# A minibinder against a putative bacterial pseudouridine methyltransferase

Target sequence (possibly a single domain): MRTFVIRSRQGTTHPERIRLQVGARGHLEVVAHCVLNAFFYSCGFRDDVEVYVVLDSAPDFPRTVHFSAQNGLSLAGFHEEAVYALLEQALRMGINMPHESVREAAPGVKVMGFGFERLFRMELAERPVFVLSPKGEDARLQAWPQNPVFVLSDHLEMPKNSIKGVLRQGATRLSLGRRMLFASQCIVLLHHEMDRALSL

Starting binder: SELLLNFLLDQIQIYEDLLPDDVYDAAVEGIDEGDSDKVFKAFKEVRKKRGDYEGLRKEFFDKAKKYYKNDGVEFDEEEAKAKIELMR

Backbone model:
């Protein structure tokens, strides 16, 4: 299972505002590109992938949207609207939800009443976590665990104190080189390195 | 209570950018220790940055009330007001 956690620090939690944040504050096109590139390759759809989109910009409460191939996720196609439609549906299901709860919004799509810190204390506890850093271990030389978790940020640099917390708990720093890449480009490279290690 | 600590953890993440590293670490330690007073005191830094204590107080009160309502838990308004005053 390859798990990608995309922290969207400016992404809306209001379903009606999702498309207003495309090419604007929140940059939800970056999130959509991450989801698309996590699941699709040219001739198929990865069945060993999950994505957590963490939306913690709301003045009230954060929301997490979980996309899981093994739970029957179906994206309409390799286009941004396929992601926005599911995000909208998840956030509508999340209106006034109990903050300790998880709801299914569609096959393979869940909305969670909590954000980044609780995600790593609950759903992703004790998982092998990787964070990207130019000074980290070379991804080309990595011996991959079975269930890796990759923490990625949207258009903003690495999350500040939250990443420090994950690093203090034993996360591995990982390098994809010195050039700053979009999170979706990092996902493609990570998939490549893991596929190559399996002679795929 | 556990619900209050979960609410406060959400607020730590929302206000992460306004918390100096040492204050953020103290707040998370407060969560781990079950010490909500310690966490509220960390938000003094948010008050200082915004310069609007009355606005921040109302925001935290209204958010906490809604958080408890959504989870079906009784909300003690006087206790909440007393806890929120620790951000002054």
């Amino acid at each position: 299972m390859r798990t990608f956690v995309i922290r969207s620090r400016q992404g809306t939690t209001h379903p009606e505002r999702i498309r207003l944040q495309v090419g604007a504050r929140g940059h939800l096109e970056v999130v959509a590109h991450c989801v698309l590139n996590a699941f699709f390759y040219s001739c198929g759809f990865r069945d060993d992938v999950e994505v957590y989109v963490v939306l913690d910009s709301a003045p009230d409460f954060p929301r997490t949207v979980h996309f899981s191939a093994q739970n029957g996720l179906s994206l309409a196609g390799f286009h941004e609207e396929a992601v926005y439609a599911l995000l909208e549906q998840a956030l509508r299901m999340g209106i006034n939800m109990p903050h300790e709860s998880v709801r299914e919004a569609a096959p393979g799509v869940k909305v969670m009443g909590f954000g980044f810190e609780r995600l790593f204390r609950m759903e992703l506890a004790e998982r092998p976590v990787f964070v990207l850093s130019p000074k980290g271990e070379d991804a080309r030389l990595q011996a991959w665990p079975q269930n890796p978790v990759f923490v990625l940020s949207d258009h903003l640099e690495m999350p500040k104190n939250s990443i420090k917390g994950v690093l203090r708990q034993g996360a591995t720093r990982l390098s994809l080189g010195r050039r700053m890449l979009f999170a979706s480009q990092c996902i493609v490279l990570l998939h490549h390195e893991m596929d190559r290690a399996l002679s795929l | 209570s556990e619900l209050l600590l979960n609410f406060l953890l959400d607020q730590i993440q929302i206000y992460e950018d306004l918390l100096p590293d040492d204050v953020y670490d103290a707040a998370v330690e407060g969560i781990d220790e079950g010490d909500s007073d310690k966490v509220f005191k960390a938000f003094k830094e948010v008050r200082k940055k915004r310069g609007d204590y009355e606005g921040l107080r109302k925001e935290f009160f209204d958010k906490a009330k809604k958080y408890y309502k959504n989870d079906g838990v009784e909300f003690d308004e006087e206790e909440a007001k007393a806890k929120i005053e620790l951000m002054r």

The site combined target loops around F61 and H99 with charged helical stretches around E117 and N161. The binder's helix 1 ran across it, helix 2 met target E117, R121 and R168, and helix 4 lay against the loops. All structures and binding outcomes here are in silico predictions, not measurements. Each mutant was built on the parent sequence, meaning the best design up to that point.

## The loops around F61 and H99

The first swap was D10→E, where the binder's helix 1 packed on target P62. My read was a probable large loss in affinity. The mutant had no reliable pose, and the extra methylene may have been too much so close to the loop.

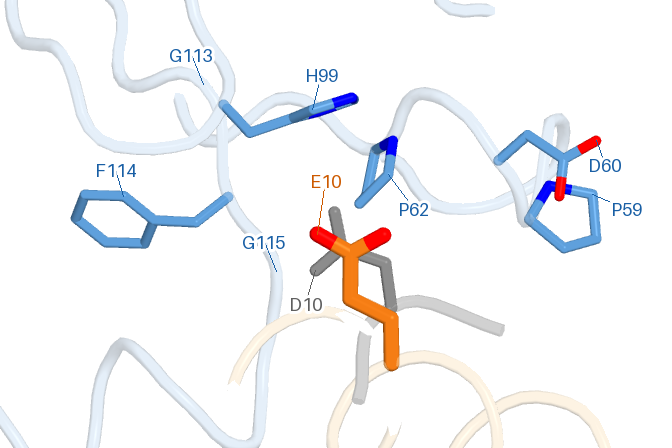
D10→E near target P62 and G115, with the old side chain gray, the new one orange and target residues blue. Only one of the repeated predictions is pictured each time, with dashes for its possible hydrogen bonds; only those that persist from model to model count as bonds in the text.

N70→W replaced a helix 4 residue that packed on target N96 and hydrogen-bonded to H99. In the parent sequence, it shifted predicted binding very unfavorably. No dependable complex emerged, perhaps because an indole was too bulky for this loop edge.

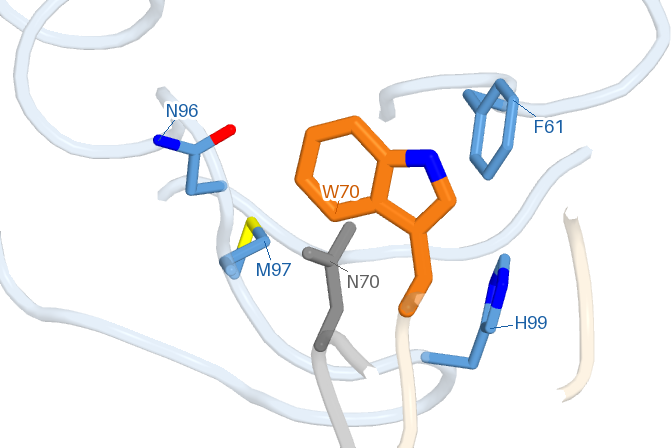
N70→W near target N96, M97 and H99.

D71→A changed the next residue, which packed on target P98 and H99 and hydrogen-bonded to the H99 backbone, close to the like charge of E100. Bearing this swap, the binder was predicted to bind far less strongly. Its placement became uncertain, suggesting that the hydrogen bond and packing outweighed any repulsion.

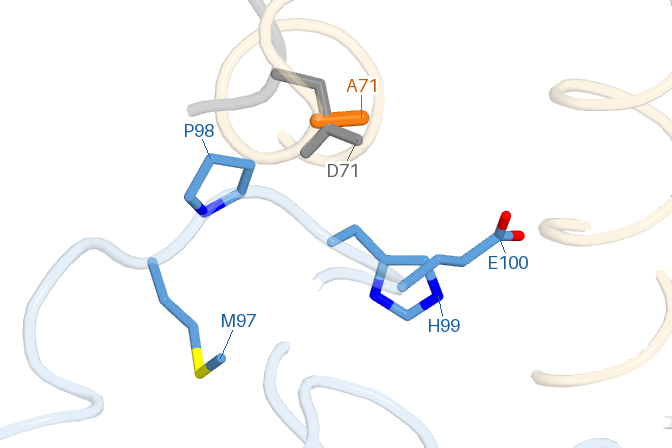
D71→A near target P98, H99 and E100.

## The middle of helix 1

Q13→P replaced a binder residue that lay against target G115, F116 and E117 and hydrogen-bonded to the F116 backbone. Affinity probably fell sharply. The model found no convincing pose. Proline cannot make that side-chain bond and likely distorted the helix too.

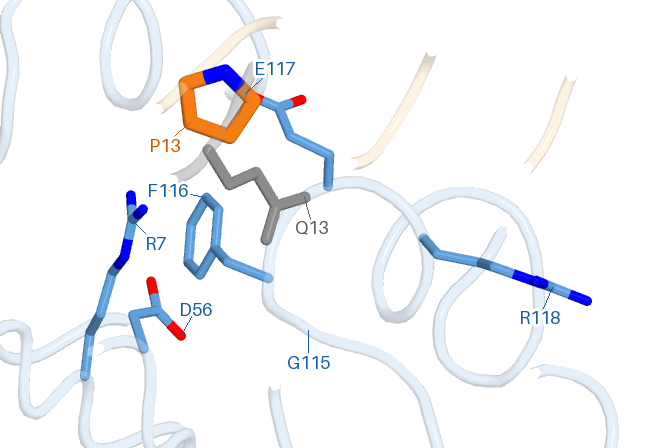
Q13→P near target G115, F116 and E117.

I14→V shortened a side chain that only grazed target D56, A58, D60 and P62. Computed binding shifted strongly for the worse, with no settled pose. Such light contacts did not explain so large an effect, though valine's poorer helix propensity may have contributed.

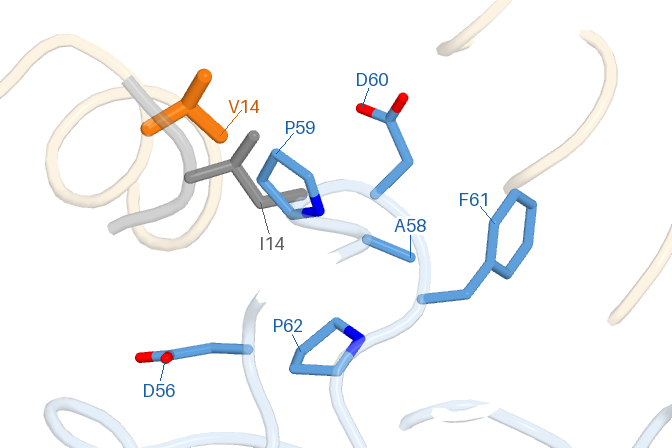
I14→V near target D56, A58, D60 and P62.

## The flanking helices

Y24→L, in helix 2, replaced a tyrosine that hydrogen-bonded to target E117 and packed on N161. The resulting binder was expected to bind much more weakly. It could not be placed reliably, plausibly because leucine had neither the ring nor the hydroxyl.

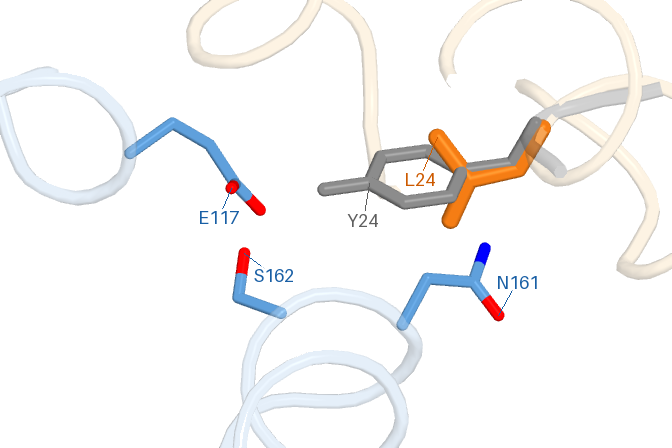
Y24→L, overlaid on the parent's pose, near target E117, N161 and S162.

N70→K put a long, positive side chain in place of the amide that met target N96 and H99. I read this as a probable steep drop in affinity. The pose was unresolved, and lysine, like tryptophan, may have needed more room than was available.

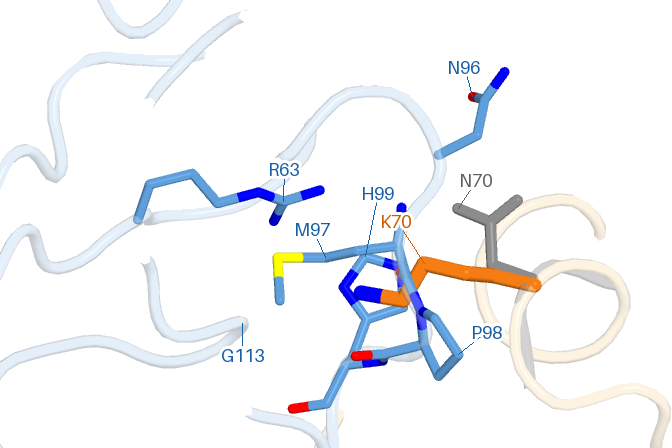
N70→K, overlaid on the parent's pose, near target N96, P98 and H99.

N70→H offered those same target residues a ring capable of hydrogen bonding. It moved predicted binding far in the unfavorable direction and gave no trustworthy pose. All three replacements were larger than asparagine, which suggested a size limit.

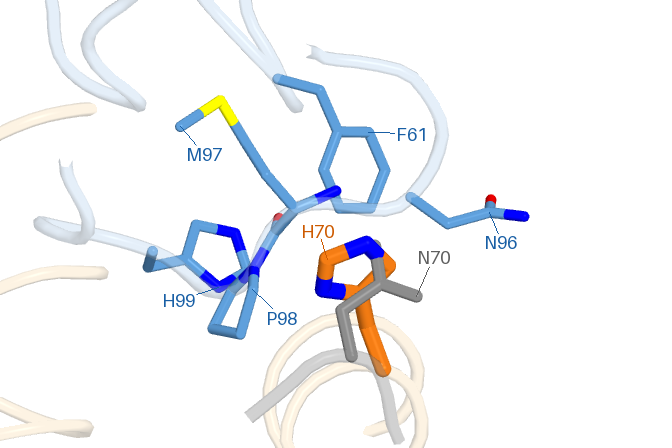
N70→H near target N96, M97 and H99.

Y24→N set a short polar side chain where tyrosine had reached target E117 and N161. With it, modelled binding was far weaker and the complex poorly defined. Taken with leucine, this implied that the position needed tyrosine's combination of reach, ring and hydroxyl.

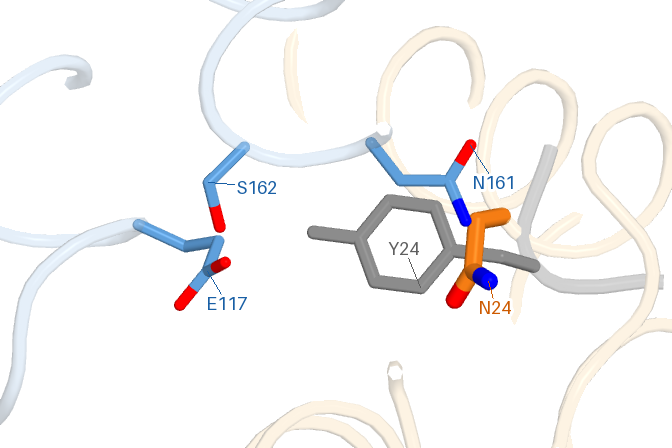
Y24→N near target E117, N161 and S162.

## Around R118, P62 and P59

N6→D added a charge to helix 1, where asparagine hydrogen-bonded to target E100 and packed on R118. My read was a probable gain in affinity, and this mutant became the parent sequence. D6 formed a salt bridge and, through its backbone, a hydrogen bond with R118. It also packed on and hydrogen-bonded to target H99. That histidine gained contacts with binder L3 and D71 but lost its bond to N70. Pairing with the arginine probably outweighed the like charge of nearby E100.

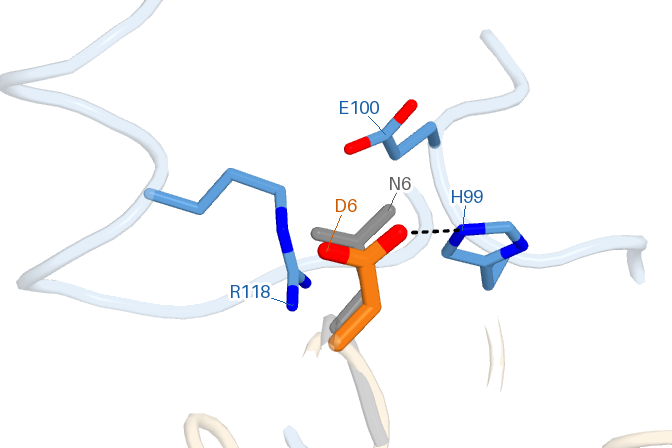
N6→D near target H99, E100 and R118.

D10→F/E59→D changed the binder residue packed on target P62, along with a helix 4 residue that brushed target P59. Together they shifted predicted binding heavily for the worse. No credible pose remained, and this mutant alone could not separate their effects.

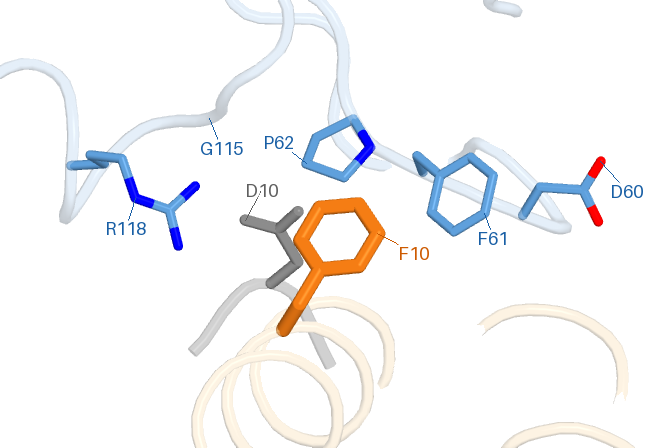
D10→F from the double mutant, overlaid on the parent's pose, near target F61, P62 and R118.

D10→F was then tested singly against target P62. Bearing only this swap, the binder was still predicted to bind far less strongly, again without a firm pose. The ring was therefore enough to cause a large loss, possibly through crowding, and the effect of E59→D stayed unknown.

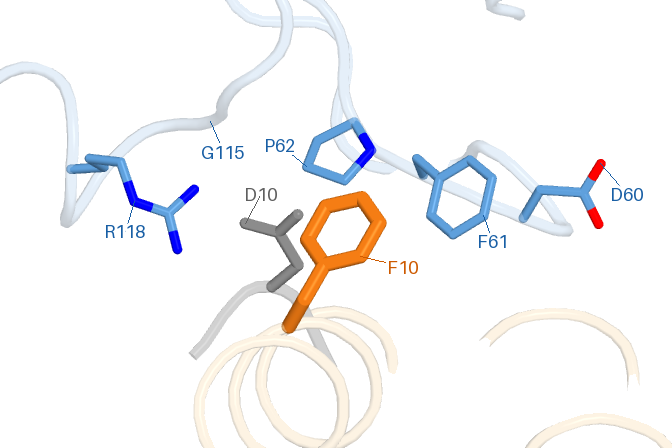
D10→F alone, overlaid on the parent's pose, near target F61, P62 and R118.

K63→H/A64→L altered helix 4, where K63 hydrogen-bonded to the target P59 backbone and packed on D60, while A64 had no lasting target contact. Affinity probably rose, and both swaps were carried forward. H63 kept the hydrogen bond and packed on both P59 and D60, while L64 stayed off the interface. The ring may have fitted the loop better, or leucine may have firmed up the binder's fold, but neither swap was tested alone.

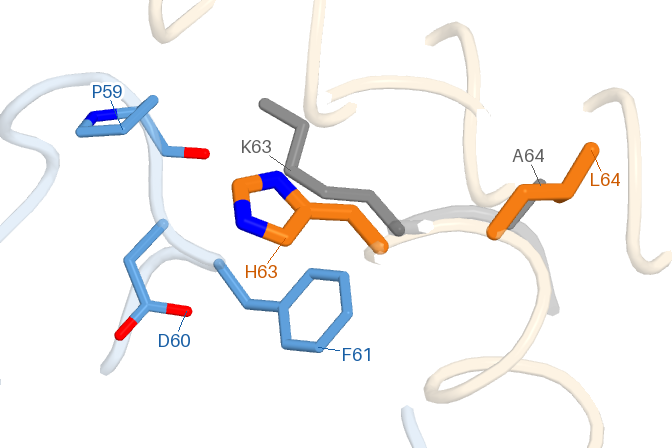
K63→H/A64→L near target P59, D60 and F61.

## Around E117 and the neighboring loops

V28→M lengthened a helix 2 residue that made only faint contact with target R121. Placed in the parent sequence, it shifted computed binding very unfavorably. M28 merely brushed target E117, while R118 lost its bond to the binder's D6 backbone and a salt bridge it had by then formed with D10. The longer side chain may have nudged the binder out of position.

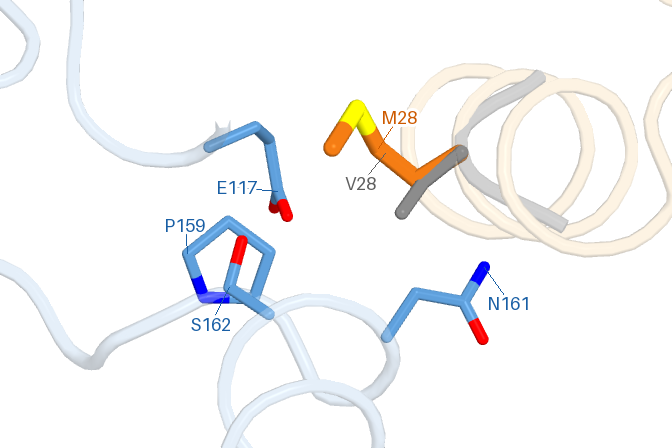
V28→M, with the parent binder overlaid on the new pose, near target E117, P159 and N161.

D10→Y/Y15→I replaced the aspartate that met target P62 and R118, plus a tyrosine that grazed P59. This binder was expected to bind much less strongly. It had no reliable pose. Tyrosine fitted the pattern of larger residues faring poorly at position 10, but either swap could have contributed.

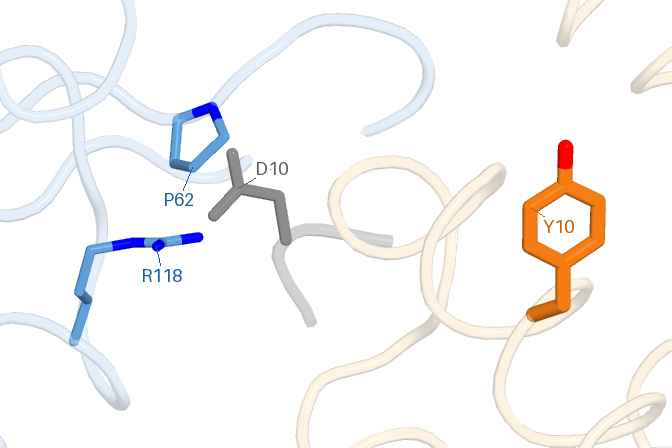
D10→Y from the double mutant, overlaid on the parent's pose, near target P62 and R118.

Y15→R put a positive charge at that light helix 1 contact with target P59. My read was a probable major loss in affinity. R15 made no persistent target contact. Binder D10 picked up packing on target F61, but F7 and K66 lost theirs, and N70 left target N96. The tyrosine may have helped hold the binder against these loops.

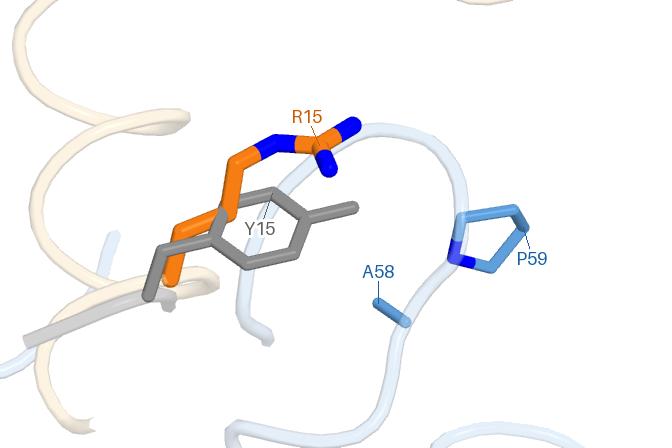
Y15→R near target A58 and P59.

Q13→E charged a residue that, in this parent, only lightly touched target R7, D56 and G115 through R118. It shifted predicted binding favorably and was kept. E13 packed on target D56, G115 and F116, hydrogen-bonded to the F116 and E117 backbones, and bonded to R7 through its own backbone. Backbone NH groups at the start of a helix suit a carboxylate. That fit likely outweighed the like charges now close together, binder E13 with target D56 and binder E16 with target E117.

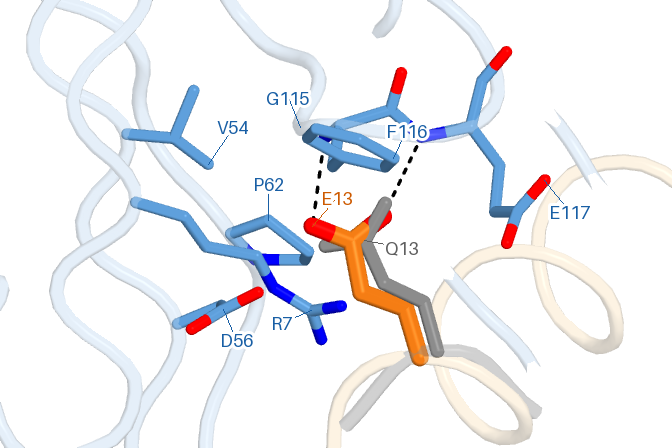
Q13→E near target R7, D56, G115, F116 and E117.

## The whole interface

The best design carried N6→D/Q13→E/K63→H/A64→L. Its predicted binding was far better than the starting binder's, and its interface was modelled with confidence.

Final binder: SELLLDFLLDQIEIYEDLLPDDVYDAAVEGIDEGDSDKVFKAFKEVRKKRGDYEGLRKEFFDHLKKYYKNDGVEFDEEEAKAKIELMR

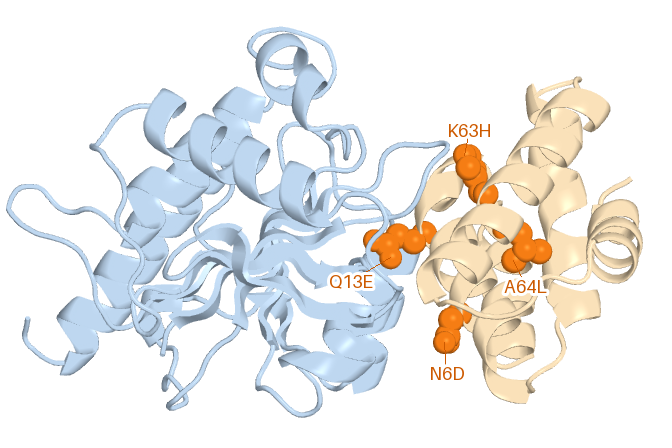
The final complex, with the target pale blue, the binder pale orange and the changed side chains as orange spheres.

The predictions favored an acidic face on the binder's helix 1: D6 for target R118 and H99, E13 for the F116 and E117 backbones, and a compact D10 against P62. They also favored keeping I14 and Y15 by the target loop around A58, and Y24 for target E117 and N161. On helix 4 they favored H63 (tested only with L64) against target P59, a small N70 by N96, and D71 bonded to H99.

Other contacts appeared in the final model but were never varied. Binder E16, D17, D25 and D32 paired with target R7, R9, K164 and R121, respectively, and binder F7, K66 and Y67 packed around target F61.

The predictions argued against larger side chains at binder positions 10, 28 and 70, shorter ones at 14, 24 and 71, proline at 13 and arginine at 15. A nearby like charge appeared tolerable where a carboxylate had good hydrogen-bond partners, and even a light contact was not necessarily safe to change.